# Side-chain changes in an antibody Fv against an Amphi-Trp domain-containing protein

The target is an Amphi-Trp domain-containing protein.

Target sequence: MENVLLKSEEKKSRSDIVAFLKEIAVKIDSGTVKLVQGEQSLELVIPENLTFELKVEEKLKPNRPRKMQLEIELEWSEGEPSESVQLG

Starting Fv, numbered sequentially along each chain: VH: EVQLQQSGAEIVRSGASVKLSCAASGFSINRLLIHWVKQRPEQGLEWIGWIYPESGKTAYAPKFQGKATMTADTSSNTAYLQLSRLTSEDTAVYFCNGRIVGVMIGGSDYWGQGTTLTVSS VL: DVLMTQTPLSLPVSLGDQASISCRSSQSLDSLLEPNSLEWYLQKPGQSPKLLIYKASNRFSGVPDRFSGSGSGTDFTLKISRVEAEDLGVYYCFQSLVQPYTFGGGTKLEIK

A model of the two together, with the target as the first chain:
């Protein structure tokens, strides 16, 4: 079961997106990312090791322009951040 | 009601170490980012760092690296602050502060009552 | 480190007065991710600090509406429209945008 904690979808210029990604990179390095929406915020503690997923998709439909999507995903499990696997 | 209960006042000799505790009740410490704050008389508040008990991850203010060590024991729902090589500069009240992480909220703020540490010569 | 400068250091008032406290940061607290990561706390004698305002202008749950925060960038203000006896104590601003996080030096609100 999936629950969405925060969602945002906006049109942004390339330069605005670059500024945003630079900030989020600094916060990831600091160990926490705090995202604000209205009067609320979501603070995420970023572990030392993550699953990094990069995916590029295209969507092709008759009589429509080709649509492209670049996805960057960071995924981790709470409570299992820096544990090294120690196999016997 | 969510509470953070800190350990009692300590008088400790210069050069020794001390371990202060911050026990949560009414809420899992795994849902909190625990900050530690130092308050010396007439010098206000200083941020020491945070620990995320769920993972054990920490961040320290540079001034406290090597002086402070933050740990947590999730089975006892307790966070700890260890201070080493004590000097008179370490005489202060130490607070723990808990902030809820991992959910969308308009703010959260839980303070322990503070622990007075006195370093004697 | 971000230096947080509060003025005044001491603010004597009569009950019912309006009070205004200033906090200035040594660098901008503007942010695309965490705009206005500036908080105000009140510490009453013998007590721990308590959150009043988060995100520069949002009142924390249970805080009376006589407290208001404003400002952005480097300049922030806390106002109390009608001071009550329970409002007395030391007020601190706090930035949580740039580690190490830092507090202002405090402003003591006291009776004339």
């Amino acid at each position: 079961m999936e629950n969405v904690l925060l969602k945002s979808e906006e049109k942004k210029s390339r330069s605005d997106i670059v500024a945003f990604l630079k900030e989020i990179a600094v916060k990831i390095d600091s160990g926490t990312v705090k995202l604000v929406q209205g009067e609320q915020s979501l603070e995420l503690v970023i572990p030392e090791n993550l699953t990094f997923e990069l995916k590029v998709e295209e969507k092709l439909k008759p009589n429509r322009p080709r649509k492209m999507q670049l996805e960057i995903e960071l995924e981790w499990s709470e409570g299992e951040p820096s544990e090294s696997v120690q196999l016997g | 009601e969510v509470q953070l209960q800190q350990s009692g006042a300590e008088i400790v000799r210069s050069g020794a170490s001390v371990k202060l505790s911050c026990a949560a009740s009414g809420f899992s410490i795994n849902r909190l980012l625990i900050h530690w704050v130092k308050q010396r008389p007439e010098q206000g508040l200083e941020w020491i760092g945070w620990i995320y008990p769920e993972s054990g991850k920490t961040a320290y203010a540079p001034k406290f690296q090597g002086k402070a060590t933050m740990t947590a024991d999730t089975s006892s729902n307790t966070a700890y602050l260890q201070l080493s090589r004590l000097t008179s500069e370490d005489t202060a009240v130490y607070f723990c502060n808990g902030r809820i992480v991992g959910v969308m909220i308009g703010g959260s703020d839980y303070w322990g009552q503070g622990t007075t540490l006195t370093v004697s010569s | 480190d971000v230096l947080m400068t509060q003025t005044p250091l001491s603010l004597p008032v009569s009950l019912g007065d309006q009070a205004s406290i200033s906090c200035r940061s040594s660098q901008s607290l503007d942010s695309l991710l965490e705009p206005n990561s500036l908080e105000w706390y009140l510490q009453k004698p013998g007590q721990s600090p308590k959150l009043l305002i988060y995100k520069a202008s949002n009142r924390f749950s249970g805080v009376p509406d006589r407290f208001s925060g404003s400002g952005s960038g480097t300049d922030f203000t806390l106002k109390i429209s009608r001071v009550e006896a329970e409002d007395l104590g030391v007020y601190y601003c706090f930035q949580s945008l740039v580690q190490p996080y830092t507090f202002g030096g405090g402003t003591k609100l006291e009776i004339k």

All structures here are computed, and every reported gain, loss or tie is an estimate rather than a measurement.

## 1. Heavy Y52N + heavy G106A

Problem: True or false: compared with the template (the best design so far, initially the starting Fv), heavy Y52N + G106A changes predicted binding very little.

Solution: False; predicted binding deteriorates sharply. In CDR-H2, heavy Y52 lies against target V45 and E78 and hydrogen-bonds to E78. The shorter asparagine keeps only V45. Heavy A106, like the glycine, merely grazes target E39 and Q40. Losing target E78 is a plausible cause, though the changes are not separated.

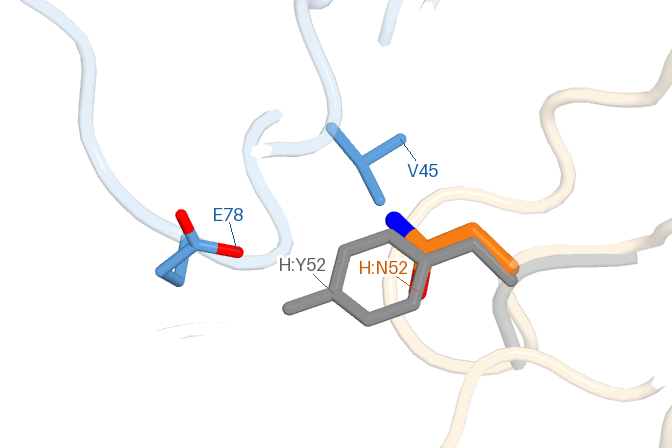
Heavy Y52N near target V45 and E78, with the old side chain gray, the new one orange and target residues blue. Throughout, dashed lines are the polar contacts of just the one model drawn; a bond that most other predictions lack is treated as absent in the text.

## 2. Heavy I105L + light L97D

Problem: Can heavy I105L + light L97D be regarded as beneficial for predicted binding?

Solution: No, it is detrimental. Both positions keep their backbone hydrogen bonds, heavy 105 to target S41 and light 97 to target K27. The aspartate gains a salt bridge with K27 but also sits near target E23. Repulsion may offset the attraction, although heavy I105L could contribute too.

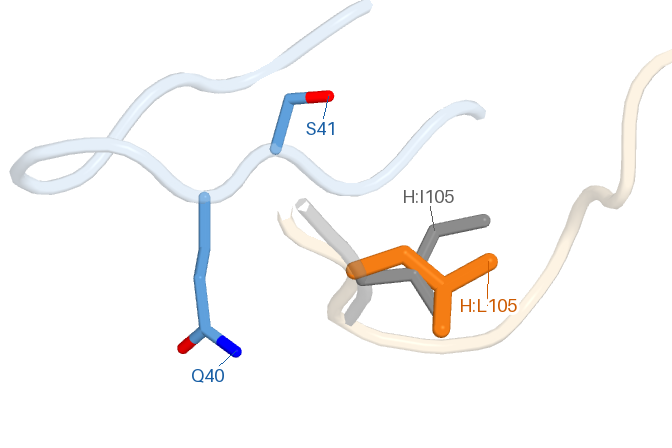
Heavy I105L beside target Q40 and S41.

## 3. Light L33F + light E39W

Problem: How does light L33F + E39W compare with the template in predicted affinity?

Solution: It falls far short, and no reliable complex emerges. In the template, light L33 of CDR-L1 nestles among target F20, E23, I24 and L35, while its backbone bonds to target E23 and V36. Light E39 only brushes target K34. The largely hydrophobic site may be too tight for phenylalanine, but the bulky tryptophan is also a suspect.

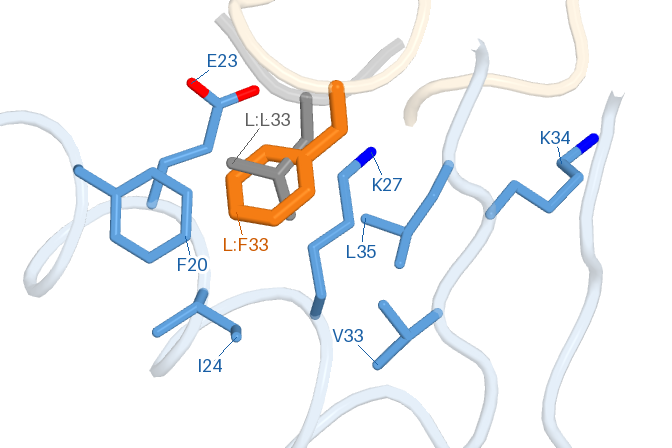
Light L33F amid target F20, E23, I24 and L35.

## 4. Heavy V103Y + light S31R

Problem: Is heavy V103Y + light S31R predicted to bind more tightly than the template?

Solution: No, much less tightly, with no dependable binding geometry. Light S31 hydrogen-bonds to target E23, and heavy V103 skims target S41 and L42. Arginine might seem a natural partner for glutamate, but both replacements are much larger than the originals, and either may crowd the interface.

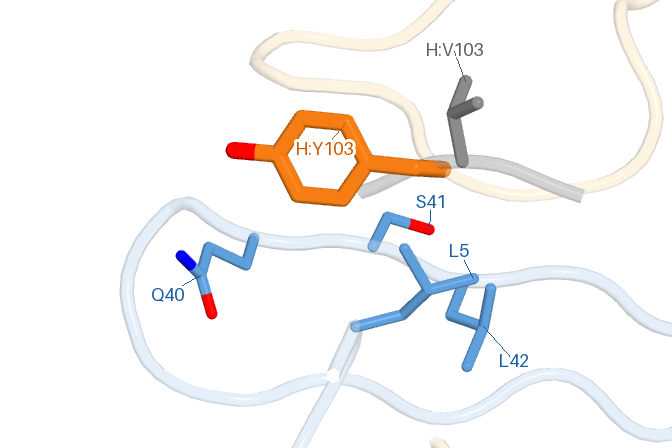
Heavy V103Y near target Q40, S41 and L42.

## 5. Heavy S55N

Problem: Imagine an Fv that differs from the template only by heavy S55N. How would its predicted affinity compare?

Solution: It is roughly unchanged. The CDR-H2 serine has no consistent target contact, and asparagine just reaches target G79 and E80. This peripheral position appears to accept either small polar residue. The template keeps serine.

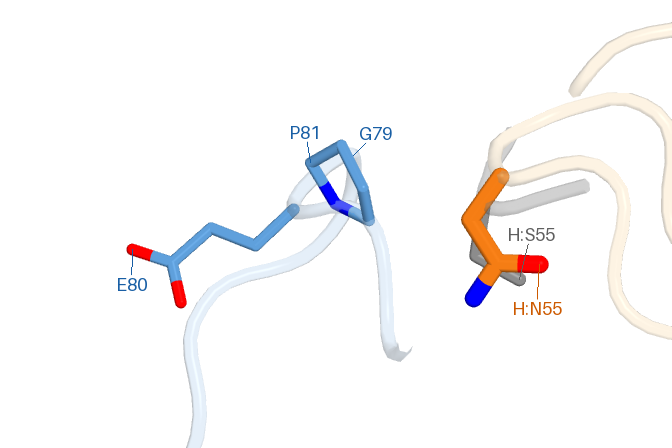
Heavy S55N near target G79, E80 and P81.

## 6. Heavy M104H + light Y101N

Problem: Would you expect heavy M104H + light Y101N to bind more tightly or more loosely than the template?

Solution: Far more loosely, in a prediction that cannot place the Fv with confidence. Heavy M104 of CDR-H3 rests against target L6, Q40, S41 and L42, while light Y101 has only a glancing contact with target T32. A polar ring may suit those leucines less than flexible methionine does, but removing the tyrosine may also matter.

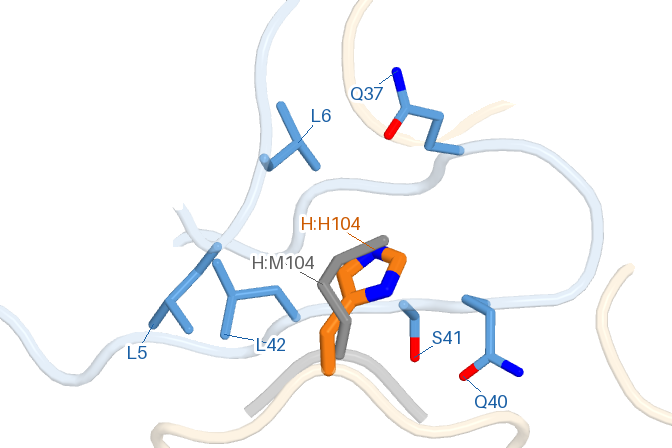
Heavy M104H among target L6, Q40, S41 and L42.

## 7. Light E34T

Problem: True or false: light E34T changes the template's predicted binding very little.

Solution: False; predicted binding deteriorates greatly, and the binding mode becomes uncertain. Light E34 forms a salt bridge with target K27 and leans against target K34. Threonine is short and uncharged, so this single change suggests that an acid reaching between the lysines is important.

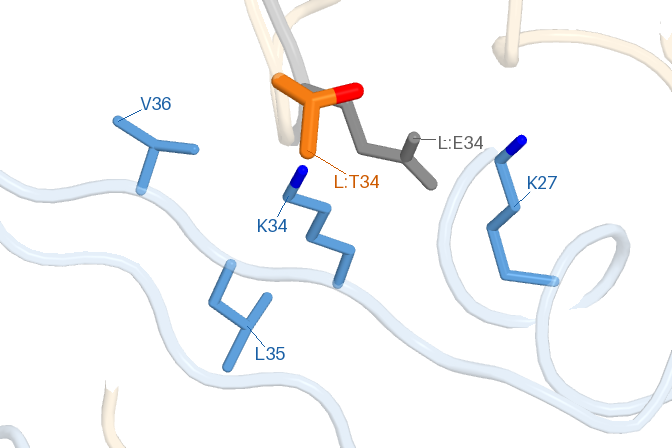
Light E34T near target K27 and K34.

## 8. Light P35L

Problem: Does light P35L count as beneficial for predicted engagement of the target?

Solution: No, it is strongly detrimental, leaving no trustworthy model of the complex. Light P35 sits against target V36. Leucine is hydrophobic too, but lacks the ring that restrains the backbone. Proline may hold CDR-L1 in shape for its neighbours, light L33 and E34.

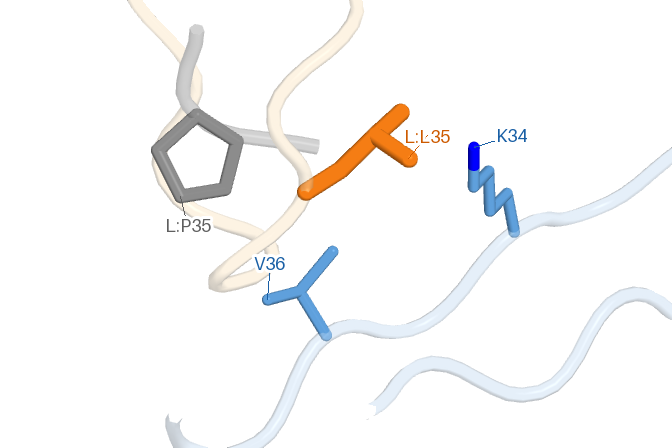
Light P35L near target K34 and V36, with the variant laid onto the template's pose.

## 9. Light K55Q

Problem: How does the predicted affinity of light K55Q compare with the template's?

Solution: It outperforms the template. At this CDR-L2 position, lysine and glutamine both rest against target V36, so the contacts do not explain the gain. Perhaps a neutral amide is easier to bury beside valine than a charge is. This variant becomes the template.

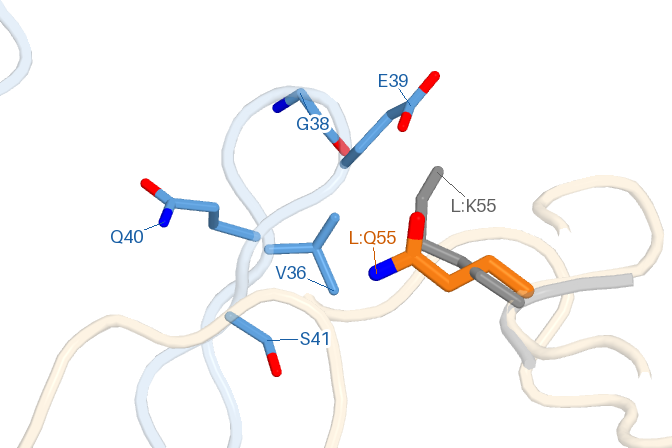
Light K55Q near target V36, G38 and E39.

## 10. Heavy M104Y

Problem: Does heavy M104Y bind more tightly than the template in the prediction?

Solution: No, less tightly. Tyrosine keeps target S41, adds a backbone bond there and hydrogen-bonds to target K34, but abandons target L6, Q40 and L42. Its neighbours shift too: heavy V103 and I105 pick up target Q40, while heavy V101 loses target E43. The ring seems to rearrange CDR-H3 at a cost the new bonds do not repay.

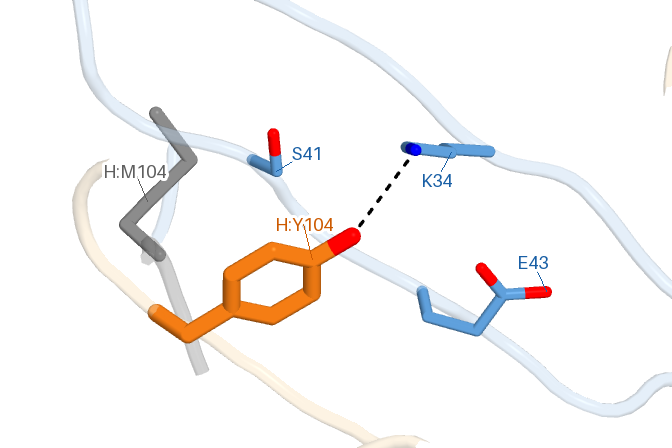
Heavy M104Y near target K34, S41 and E43, with the template laid onto the variant's pose.

## 11. Heavy S55N + heavy K57Q

Problem: Suppose the template acquires only heavy S55N + K57Q. What happens to its predicted affinity?

Solution: It rises. Heavy K57 lies against target I46 and forms a salt bridge with target E48; glutamine trades these for a hydrogen bond to the backbone of I46. Heavy 55 makes no lasting contact either way. The earlier tie for S55N points toward K57Q, but that change is never tested alone. An exposed salt bridge may simply be worth little here. Both changes enter the template.

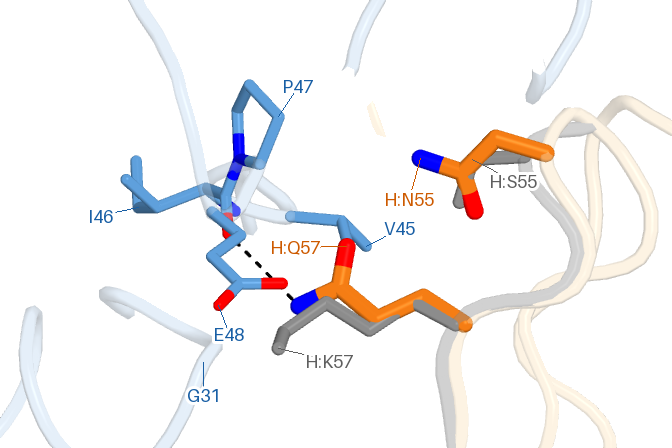
Heavy K57Q and S55N, with target I46, P47 and E48.

## 12. Light L32Y + light Y54H

Problem: Is light L32Y + Y54H expected to bind more tightly or more loosely than the template?

Solution: Neither; it is predicted to bind about as well. Light Y32 retains the leucine's contacts with target A19 and F20 and its backbone bond to target E23, and adds a hydrogen bond to target D16. At framework position light 54, histidine loses tyrosine's bond to the backbone of target E39. Gain and loss may cancel, or both may be minor. The template stands.

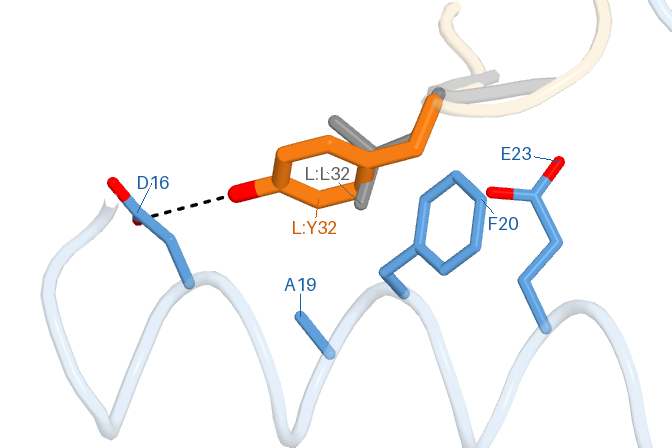
Light L32Y beside target D16, A19, F20 and E23.

## 13. Heavy W50T + light N58H

Problem: True or false: heavy W50T + light N58H has little effect on predicted binding.

Solution: False; predicted binding deteriorates severely. Heavy W50 of CDR-H2 covers target G31 and T32, which threonine no longer reaches, and heavy M104 loses target L6 and Q40. Light 58 contacts target E39 with either side chain. Losing the broad indole surface is the likelier cause, though it is not isolated.

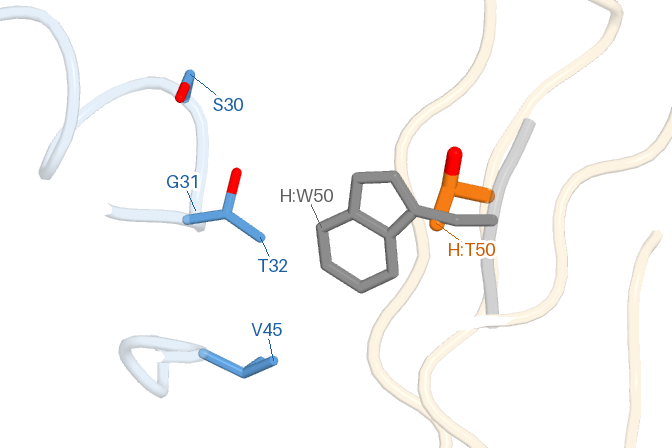
Heavy W50T near target G31, T32 and V45.

## 14. Light S96F

Problem: Can light S96F be considered beneficial for predicted binding?

Solution: No, it is inconsequential. The CDR-L3 serine scarcely meets target K27, whereas phenylalanine settles against target K34. There seems to be room for a ring, but the added contact brings no evident benefit, and the template keeps serine.

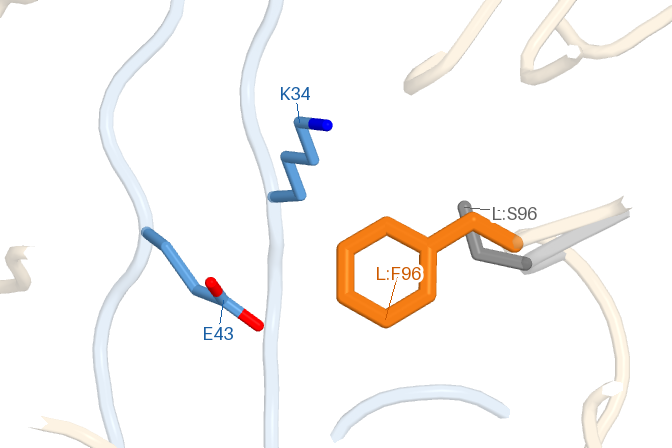
Light S96F near target K34 and E43.

## 15. Heavy V103T + heavy M104I

Problem: Where does heavy V103T + M104I stand against the template in predicted affinity?

Solution: It matches the template closely. Threonine, similar to valine in shape, stays at the fringe of target S41 and L42. Isoleucine keeps target Q40 but gives up target L6, S41 and L42, while heavy V101 gains target V45. Methionine's full reach thus seems dispensable here, and the tyrosine's trouble may lie more in its shape. Neither change is kept.

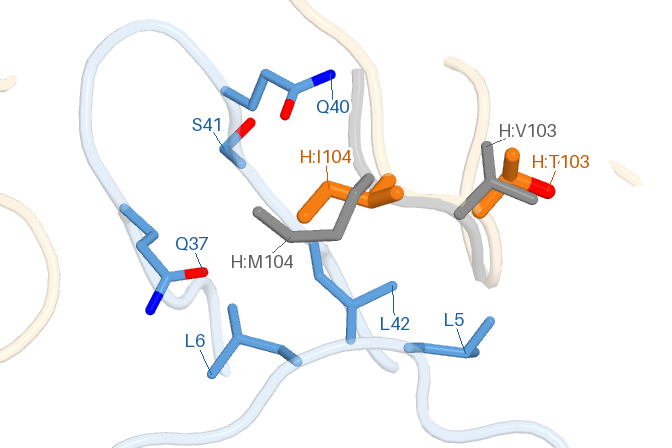
Heavy M104I and V103T near target L6, Q40, S41 and L42.

## 16. Heavy I100P + heavy G106K

Problem: Is heavy I100P + G106K predicted to bind the target more tightly than the template?

Solution: Yes, more tightly. Heavy I100 has no stable contact, and proline only edges up to target E43. Lysine lies along target Q40, which glycine hardly reaches, and heavy V101 moves from target E43 to V45. Proline may stiffen CDR-H3 while lysine adds contact surface, but the credit cannot be divided. Both changes are kept.

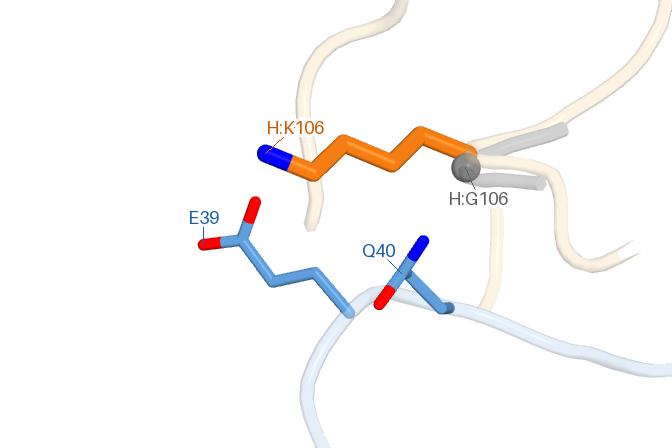
Heavy G106K beside target E39 and Q40.

## What this target wants from a binder

The best design overall carries light K55Q and heavy S55N + K57Q + I100P + G106K. It is predicted to bind far better than the starting Fv, with a confidently modelled interface.

Final sequence: VH: EVQLQQSGAEIVRSGASVKLSCAASGFSINRLLIHWVKQRPEQGLEWIGWIYPENGQTAYAPKFQGKATMTADTSSNTAYLQLSRLTSEDTAVYFCNGRPVGVMIKGSDYWGQGTTLTVSS VL: DVLMTQTPLSLPVSLGDQASISCRSSQSLDSLLEPNSLEWYLQKPGQSPKLLIYQASNRFSGVPDRFSGSGSGTDFTLKISRVEAEDLGVYYCFQSLVQPYTFGGGTKLEIK

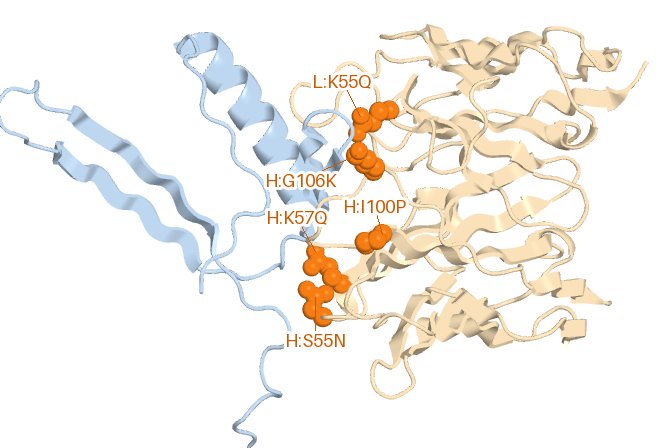
The whole final complex, with the target pale blue, the binder pale orange and side chains that differ from the start as orange spheres.

In CDR-L1, the predictions favor an acid at light 34 for target K27 and proline at light 35 against target V36, each supported by a single change. Paired changes also argue for small, polar light S31 at target E23 and aliphatic light L33 among target F20, I24 and L35.

In CDR-H2, they favor aromatics, again on paired evidence: heavy W50 over target G31 and T32, and heavy Y52 reaching target V45 and E78. CDR-H3 bonds backbone to backbone through heavy G102 and I105 with target E43 and S41. It does best with a nonaromatic hydrophobic residue at heavy 104 and with heavy P100 and K106 together. Neutral glutamine is favored at light 55 and, alongside heavy N55, at heavy 57.

The predictions argue against shrinking the CDR-H2 aromatics, disturbing light E34 or P35, and placing rings at heavy 104. Extra bulk at light 31 or 33 and an acid at light 97 are suspect, though never tested alone. A new salt bridge or hydrogen bond does not by itself ensure better predicted binding.